# Varying a minibinder against a ribonuclease P protein

The target was the ribonuclease P protein component from Flaviflexus: MLPAHNRMRTSGDFRATIRGGVRGRAHSLMVHLCSPDRAGTADQDSALVGFVVPKTVGNAIKRNRVRRQLRHLMRDRLDRLHPGESLVIRVFPDAAGLTADALARDLDRAWSNATGLSR

The starting design was a 94-residue minibinder: SEEEREELEDMRLAVYIFVMDAMEKVYKGSLSEAEKEEIMDAMQEGIDEVAAEVGARGSEKEHARRVARKVLKKYGGDPRVRKVAEELLRDAQQ

In silico complex, binder last:
């Protein structure tokens, strides 16, 4: 479960992260990673993580499963984020049938692509 | 094509964010997470329908207006959804 203080809640934070962030794409998802200065979150003690899971991914059961999987994966990856950084994960329909391991690989690939780091 | 797919997904995301903004204006944070998901599910039906009809053509505001009108036609009898769609339409007409 992703802690409440790491959950992105406002449309302003989502917009700032997407507009000011760098993109990294994988097959089933894209990440937007934004520095504290660009996100307007430089004064925050914790990083913020938000999820966009469109209806094209599937019914409510499938969407909730993907959200739960991503919250679990991000809980284990919070130490990769600096205070005030913000991350938005946009999920594509291709995610609906993936195992947890496949989704994790896509998340790490998208993140690596956003930061320009080779893995 | 891959470029067309990215433009469409960017448009979907832009309208999704407009919807979030409209919900915040109408309800000012009073909605539970479950209520937000329910309203967003209805609004996303409109997003999907507009995307199917026009692809990524037109402005983000034009897409938001089209979405609001479709949702009002289908969900206008549900006050929770109607108020958000009306706010979205007002915001997109500026």
């Amino acid at each position: 479960m992703l802690p409440a203080h790491n959950r992105m809640r406002t449309s302003g934070d989502f917009r700032a992260t997407i507009r000011g962030g760098v993109r990294g794409r994988a097959h089933s998802l894209m990440v937007h990673l934004c520095s504290p200065d660009r996100a307007g979150t430089a004064d925050q003690d914790s990083a913020l993580v938000g999820f966009v899971v469109p209806k094209t991914v599937g019914n409510a059961i499938k969407r909730n499963r993907v959200r739960r999987q991503l919250r679990h994966l991000m809980r284990d990856r919070l130490d990769r984020l600096h205070p005030g950084e913000s991350l938005v994960i946009r999920v594509f329909p291709d995610a609906a049938g993936l195992t947890a391991d496949a989704l994790a690989r896509d998340l790490d690939r998208a993140w690596s692509n956003a930061t320009g780091l080779s893995r | 094509s891959e470029e067309e797919r990215e433009e469409l997904e960017d448009m979907r995301l832009a309208v999704y964010i407009f919807v979030m903004d409209a919900m915040e204006k109408v309800y000012k944070g009073s909605l539970s997470e479950a209520e937000k998901e329910e309203i967003m599910d209805a609004m996303q039906e409109g997003i999907d329908e507009v995307a199917a009809e026009v692809g990524a053509r037109g402005s983000e505001k034009e897409h938001a207006r089209r979405v609001a009108r479709k949702v009002l036609k289908k969900y206008g009898g549900d006050p929770r959804v109607r108020k958000v769609a009306e706010e979205l339409l007002r915001d997109a007409q500026q």

Every structure and every effect on binding described here was computed, not measured.

## Helix 1 and the surface around the target's F14 and I18

The first step was M20→Q + D21→G, and it ranked worse than the start. On the binder's helix 1, M20 had rested against the target's F14, and D21 had hydrogen bonded to the target's S11. The variant could not be placed reliably on the target. Glutamine is a polar partner for an aromatic ring, and glycine tends to loosen a helix, so either change could have been responsible.

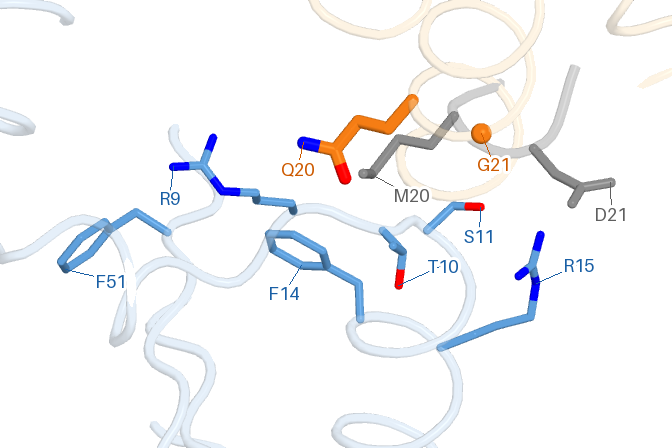
M20→Q + D21→G near the target's S11 and F14, with old side chains in gray, new ones in orange and target residues in blue. Dashes in these pictures mark polar contacts in a single prediction; the discussion ignores those that don't recur across predictions.

Next came L13→D + E24→L + Q44→Y, a predicted loss. The binder's L13 had nestled against the target's I18, V52 and R90. Its E24 had hydrogen bonded to the target's S11, and its Q44, on helix 2, to the backbone of the target's K55. With all of these disturbed and no trustworthy model of the complex, the blame could not be divided.

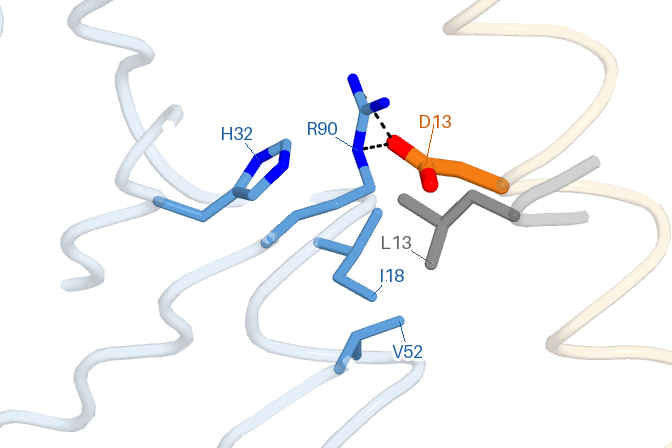
L13→D among the target's I18, H32, V52 and R90.

What about L13→D alone? It also ranked worse, again with no clear binding arrangement. An acid near the target's R90 might sound attractive, but the leucine had also lain against the target's I18 and V52. Those hydrophobic side chains probably made poor surroundings for a short, charged group that needs water or polar partners.

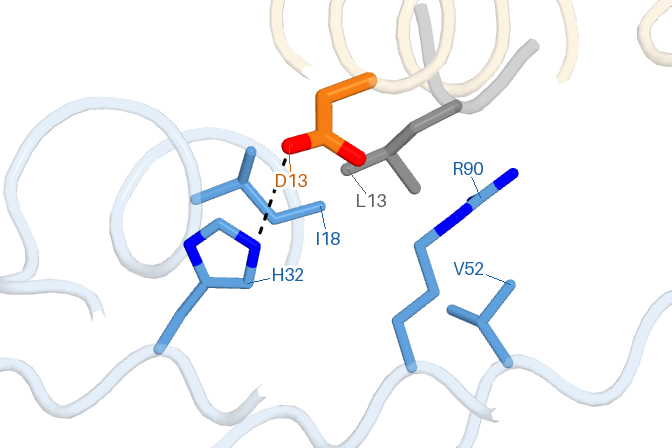
The single change L13→D, with the target's I18, H32, V52 and R90.

E9→V + D21→T was predicted to be harmful. The binder's E9 had made a backbone hydrogen bond with the target's R90, and its D21 had reached the target's S11. The new contacts were too uncertain to read. Both replacements branch close to the backbone, which may have suited helix 1 poorly.

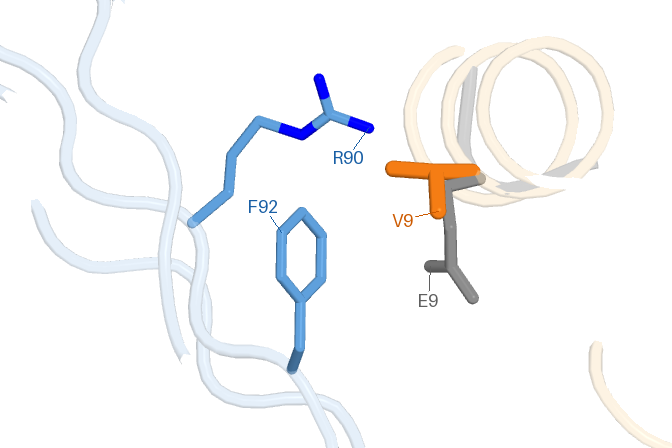
E9→V beside the target's R90 and F92, with the variant overlaid on the earlier design's pose.

With I17→V + E37→D, the modelled interaction got weaker. The binder's I17 had fitted against the target's F14, R15 and I18, while its E37, on helix 2, had formed a salt bridge with the target's R67. Each change removed just one carbon, yet the binder's placement became doubtful. Lost reach at either site was a possible cause, and the start remained the best design so far.

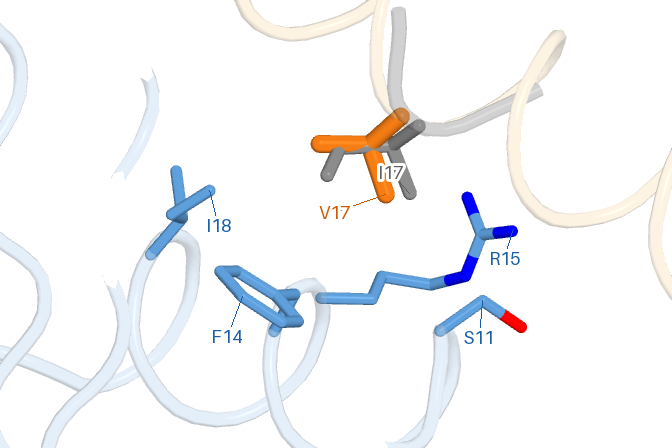
I17→V facing the target's S11, F14, R15 and I18.

## The surfaces around the target's R15, K55 and R90

F18→D + Q44→E ranked far better. The binder's F18 had found no lasting partner on the target, whereas D18 formed a salt bridge with the target's R15. The binder's E44 did what glutamine had done, lying along the target's P54 and K55 and hydrogen bonding to the K55 backbone. Both changes put negative charge near basic residues, so both may have contributed. This became the best design so far.

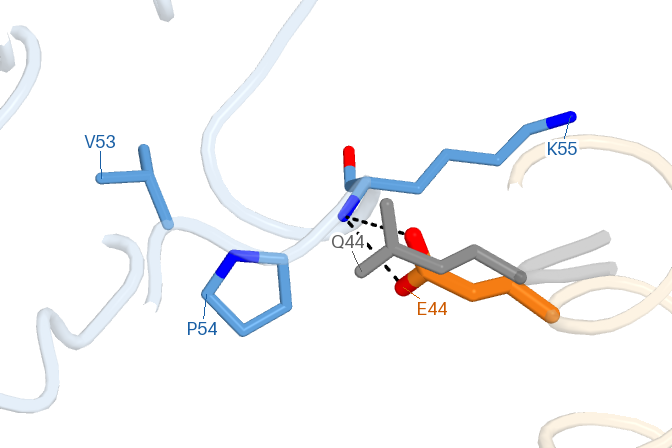
Q44→E alongside the target's V53, P54 and K55.

On that background, D48→H was predicted to be harmless, ranking about the same. On helix 2, D48 had only grazed the target's T56, and histidine made no consistent contact. A backbone hydrogen bond appeared between the binder's D41 and the target's K55, but it brought no overall gain, and the change was not kept.

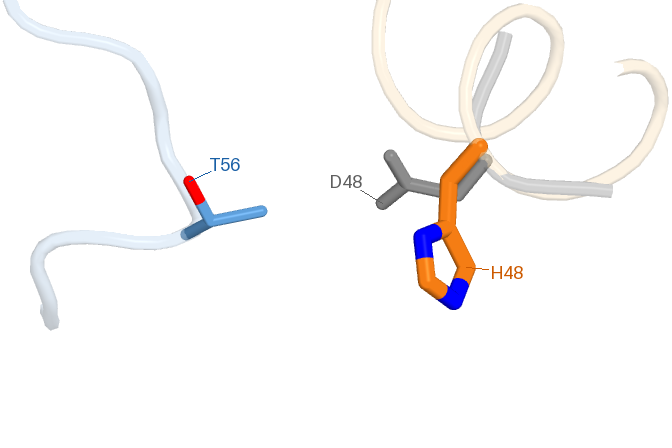
D48→H near the target's T56.

E9→L + D18→S brought a large predicted loss. In the best design so far, the binder's E9 had paired with the target's R25, and its D18 with the target's R15. Neither leucine nor serine can form a salt bridge. That seemed a likely explanation, although the variant gave no dependable complex in which to check it.

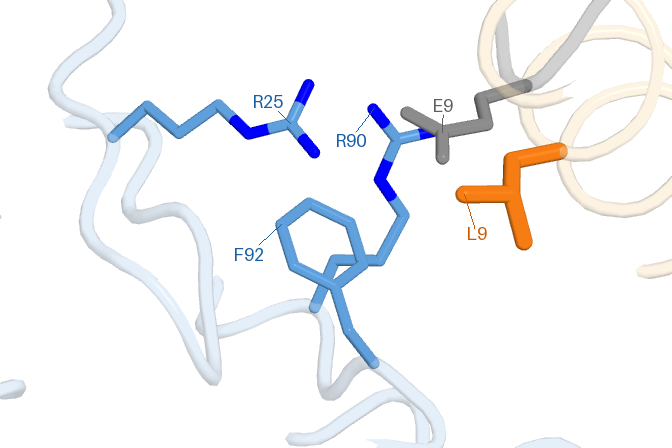
E9→L with the target's R25, R90 and F92.

For E9→Y + D41→Q, the modelled interaction got far weaker. Besides removing the acid facing the target's R25, this step neutralized the binder's D41, which had touched the target's K55 and formed a salt bridge with its R63. Where the variant would sit was unclear. Plausibly it suffered from giving up charge attraction on both helices.

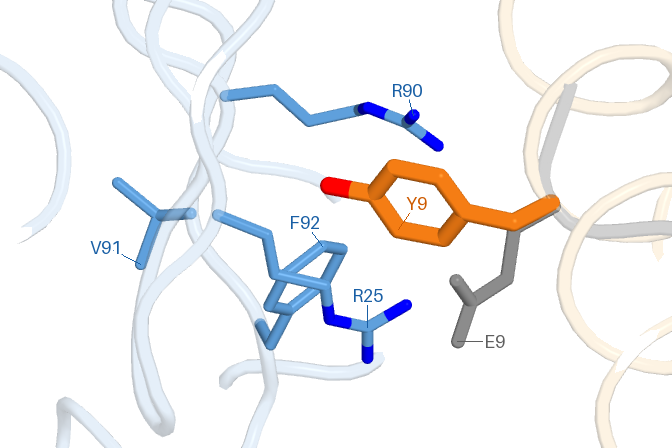
E9→Y near the target's R25, R90 and F92, superimposed on the earlier design's pose.

## Helix 1 and the neighbourhood of the target's S11

Then came a charge reversal, D21→K, which was predicted to be helpful. The aspartate had hydrogen bonded to the target's S11, while lysine only brushed it. The contacts did not explain the gain. Lysine favors a helix more than aspartate does, and it might have eased repulsion among the binder's nearby acids. K21 was carried forward.

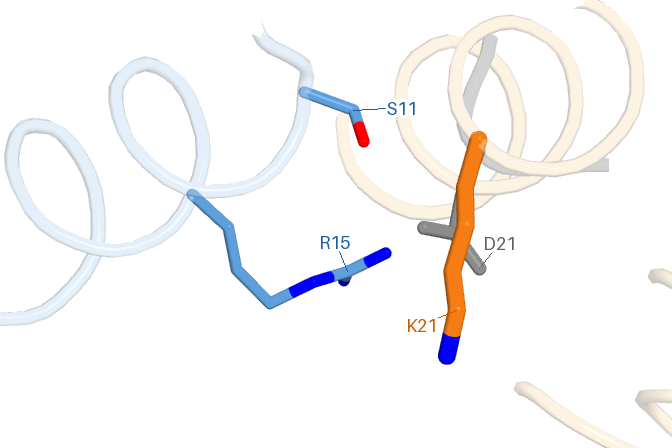
D21→K beside the target's S11 and R15.

E24→L + E44→K ranked far worse than this new best design so far. The binder's E24 had lain against the target's T10 and S11, hydrogen bonding to both the backbone and side chain of S11, which a leucine side chain cannot do. Lysine at binder position 44 put a positive charge where glutamate had met the target's K55. Either could have hurt, and no convincing arrangement emerged.

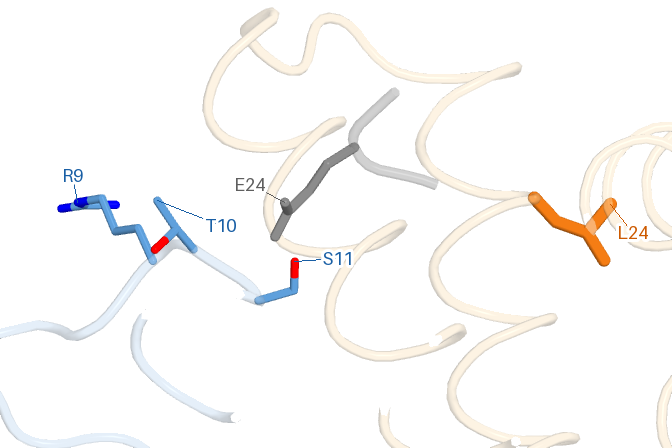
E24→L by the target's R9, T10 and S11, with the variant set onto the earlier design's pose.

R12→A + L13→S + I17→E was predicted to be very harmful. The binder's R12 had sat near the target's R90, so removing it might have relieved some repulsion. But the binder's L13 and I17 had together covered the target's F14, I18 and V52. Making them polar probably outweighed any relief, and the complex could no longer be modelled with confidence.

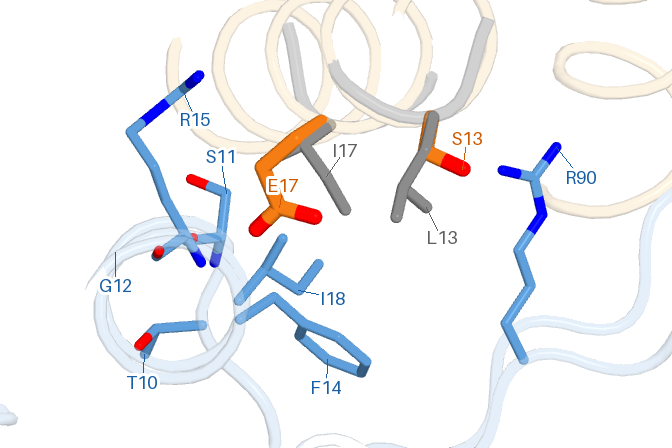
L13→S + I17→E overlaid on the earlier design's pose, near the target's F14, R15, I18 and R90.

## Helix 2 and the outskirts of the interface

E37→D + E45→D + D48→H gave a predicted gain. The binder's D37 kept the salt bridges to the target's R63 and R67. Its D45 formed a salt bridge with the target's K55, which E45 had hardly reached, and its H48 settled against the same lysine. The binder's unchanged D41 joined in, adding packing, a salt bridge and a backbone hydrogen bond to K55.

Helix 2 thus appeared to fit more closely around that lysine. Since D48→H alone had been neutral earlier, any benefit from it may have depended on its neighbours. All three changes were kept.

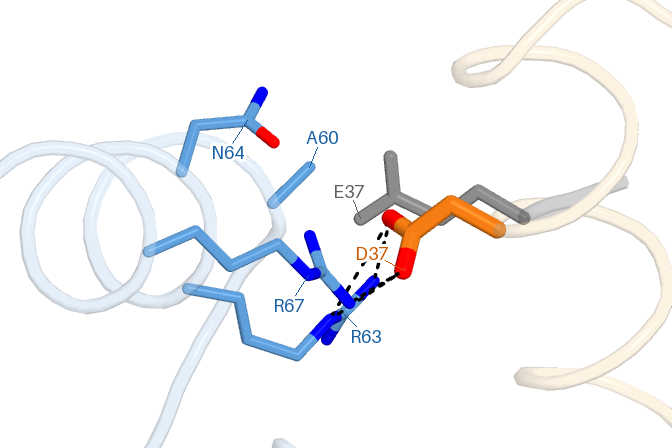
E37→D with the target's A60, R63, N64 and R67.

K21→H ranked worse. Histidine restored a hydrogen bond to the target's S11, but the binder's E60, on helix 3, lost its salt bridge with the target's R15. Both aspartate and histidine had now made that hydrogen bond and ranked below lysine, which suggested that it was worth little from this position. The lysine stayed.

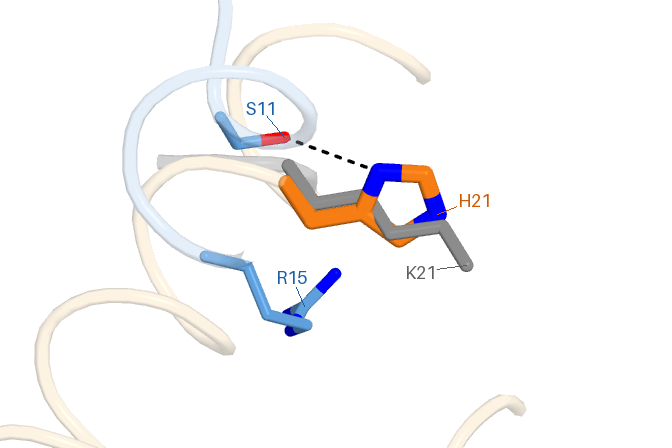
K21→H next to the target's S11 and R15.

A22→V + K83→R + E87→A produced a large predicted loss. None of these binder positions, 22 on helix 1 and the others on helix 4, held a contact with the target before or after. The interface therefore offered no explanation, though an effect on the binder's own fold was conceivable.

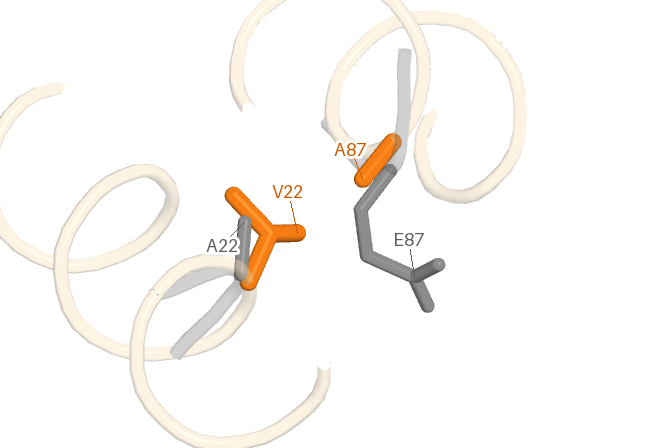
A22→V + E87→A, with no target residue near enough to be drawn.

## Positions facing the target's R15, I18 and R25

The modelled interaction became much weaker with E9→D + I17→A + K21→T. The binder's I17 had been in contact with the target's S11, F14, R15 and I18, a space alanine would struggle to fill. The step also shortened the acid that reached the target's R25 and replaced the binder's lysine with a poorer helix former. Without a reliable placement, none could be singled out.

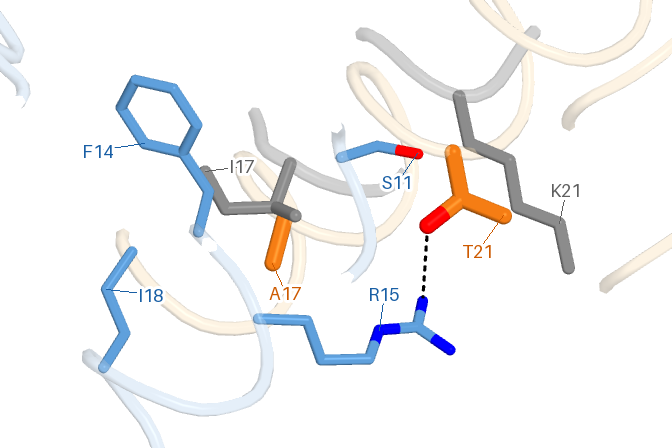
I17→A + K21→T opposite the target's S11, F14, R15 and I18.

A14→S + D18→R + H48→D ranked far worse. At binder position 14, serine skimmed the target's R15 just as alanine had. At position 18, however, a salt bridge to R15 gave way to two positive charges side by side. Meanwhile the binder's D48 lost the histidine's contact with the target's K55, and its D41 lost the salt bridge there. Repulsion and a looser fit on helix 2 were both reasonable suspects.

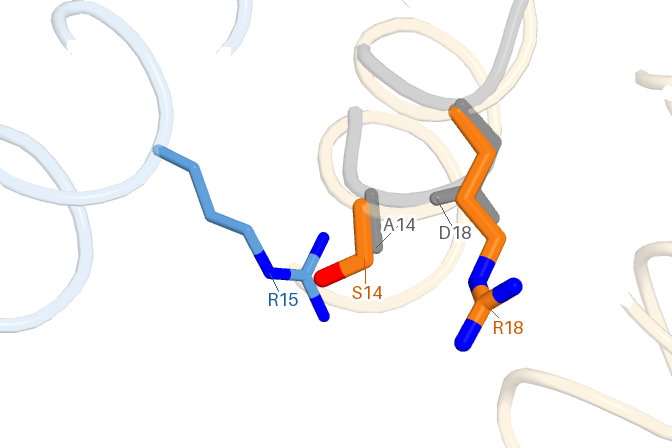
A14→S + D18→R beside the target's R15.

L13→A + I17→E + E44→Q was predicted to be strongly harmful, and its position on the target was unresolved. Glutamine at binder position 44 had earlier made the same contacts as glutamate, though without the charge. The other changes stripped hydrophobic bulk from the face that met the target's F14, I18 and V52, which was consistent with the earlier losses involving those binder positions.

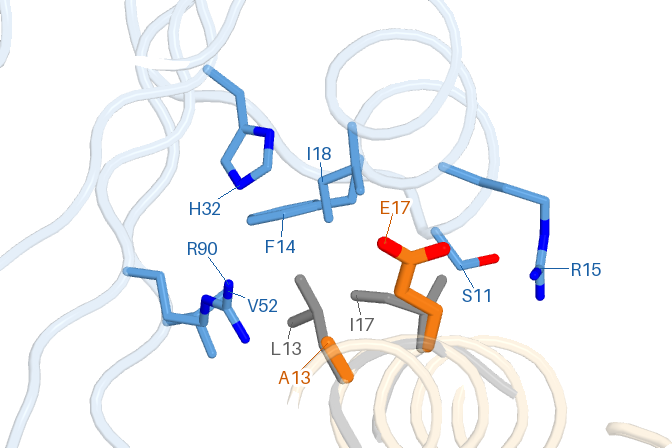
L13→A + I17→E near the target's F14, I18, V52 and R90, shown on the earlier design's pose.

E9→L + H48→D + K83→E came out as a large predicted loss. The binder's L9 kept the backbone hydrogen bond to the target's R90 and leaned against R90 and F92, while the binder's E6 took over the salt bridge to the target's R25. As before, D48 merely grazed the target's T56, and the binder's D41 lost its packing and salt bridge with the target's K55. Binder position 83 stayed out of contact. The new packing apparently could not offset the other effects.

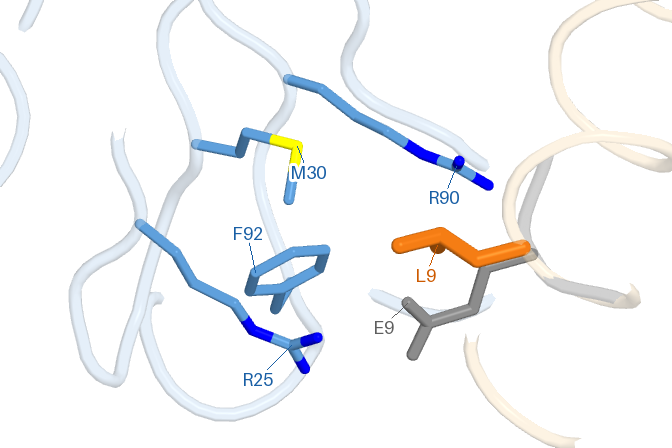
E9→L among the target's R25, M30, R90 and F92.

## The interface as a whole

The best design overall carried F18→D + D21→K + E37→D + Q44→E + E45→D + D48→H. It ranked far better than the start, and its interface was predicted with confidence.

Its sequence was: SEEEREELEDMRLAVYIDVMKAMEKVYKGSLSEAEKDEIMDAMEDGIHEVAAEVGARGSEKEHARRVARKVLKKYGGDPRVRKVAEELLRDAQQ

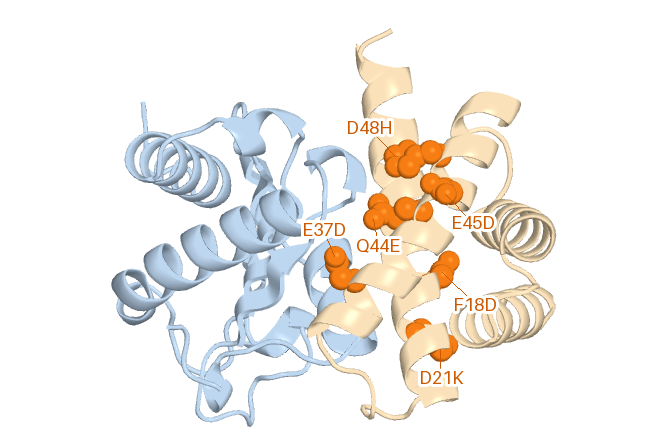
The whole final complex, with the target in pale blue, the binder in pale orange and side chains that differ from the start as orange spheres.

So what did this target want from a binder? The predictions favored a hydrophobic stripe on helix 1, with L13, Y16, I17 and M20 covering the target's F14, I18 and V52. The evidence was most direct for L13, where aspartate alone was a predicted loss. Every variant that shrank I17 or gave it a charge also ranked worse, although always alongside other changes.

Around that stripe, they favored acids facing the target's arginines. The binder's E9 met the target's R25, its D10 met R23 and R90, its D18 met R15, and its E60 met R15 and R19. The binder's E24 supplied hydrogen bonds to the target's S11, while binder position 21 did best with lysine, despite making little contact.

On helix 2, the favored design placed D37 against the target's R63 and R67, and gathered D41, E44, D45 and H48 around the target's K55. The predictions argued against small or polar residues in the hydrophobic stripe, and against neutralizing or reversing the acids that faced basic target residues. They also gave reason for care away from the interface, where one set of changes ranked far worse without any steady contact with the target.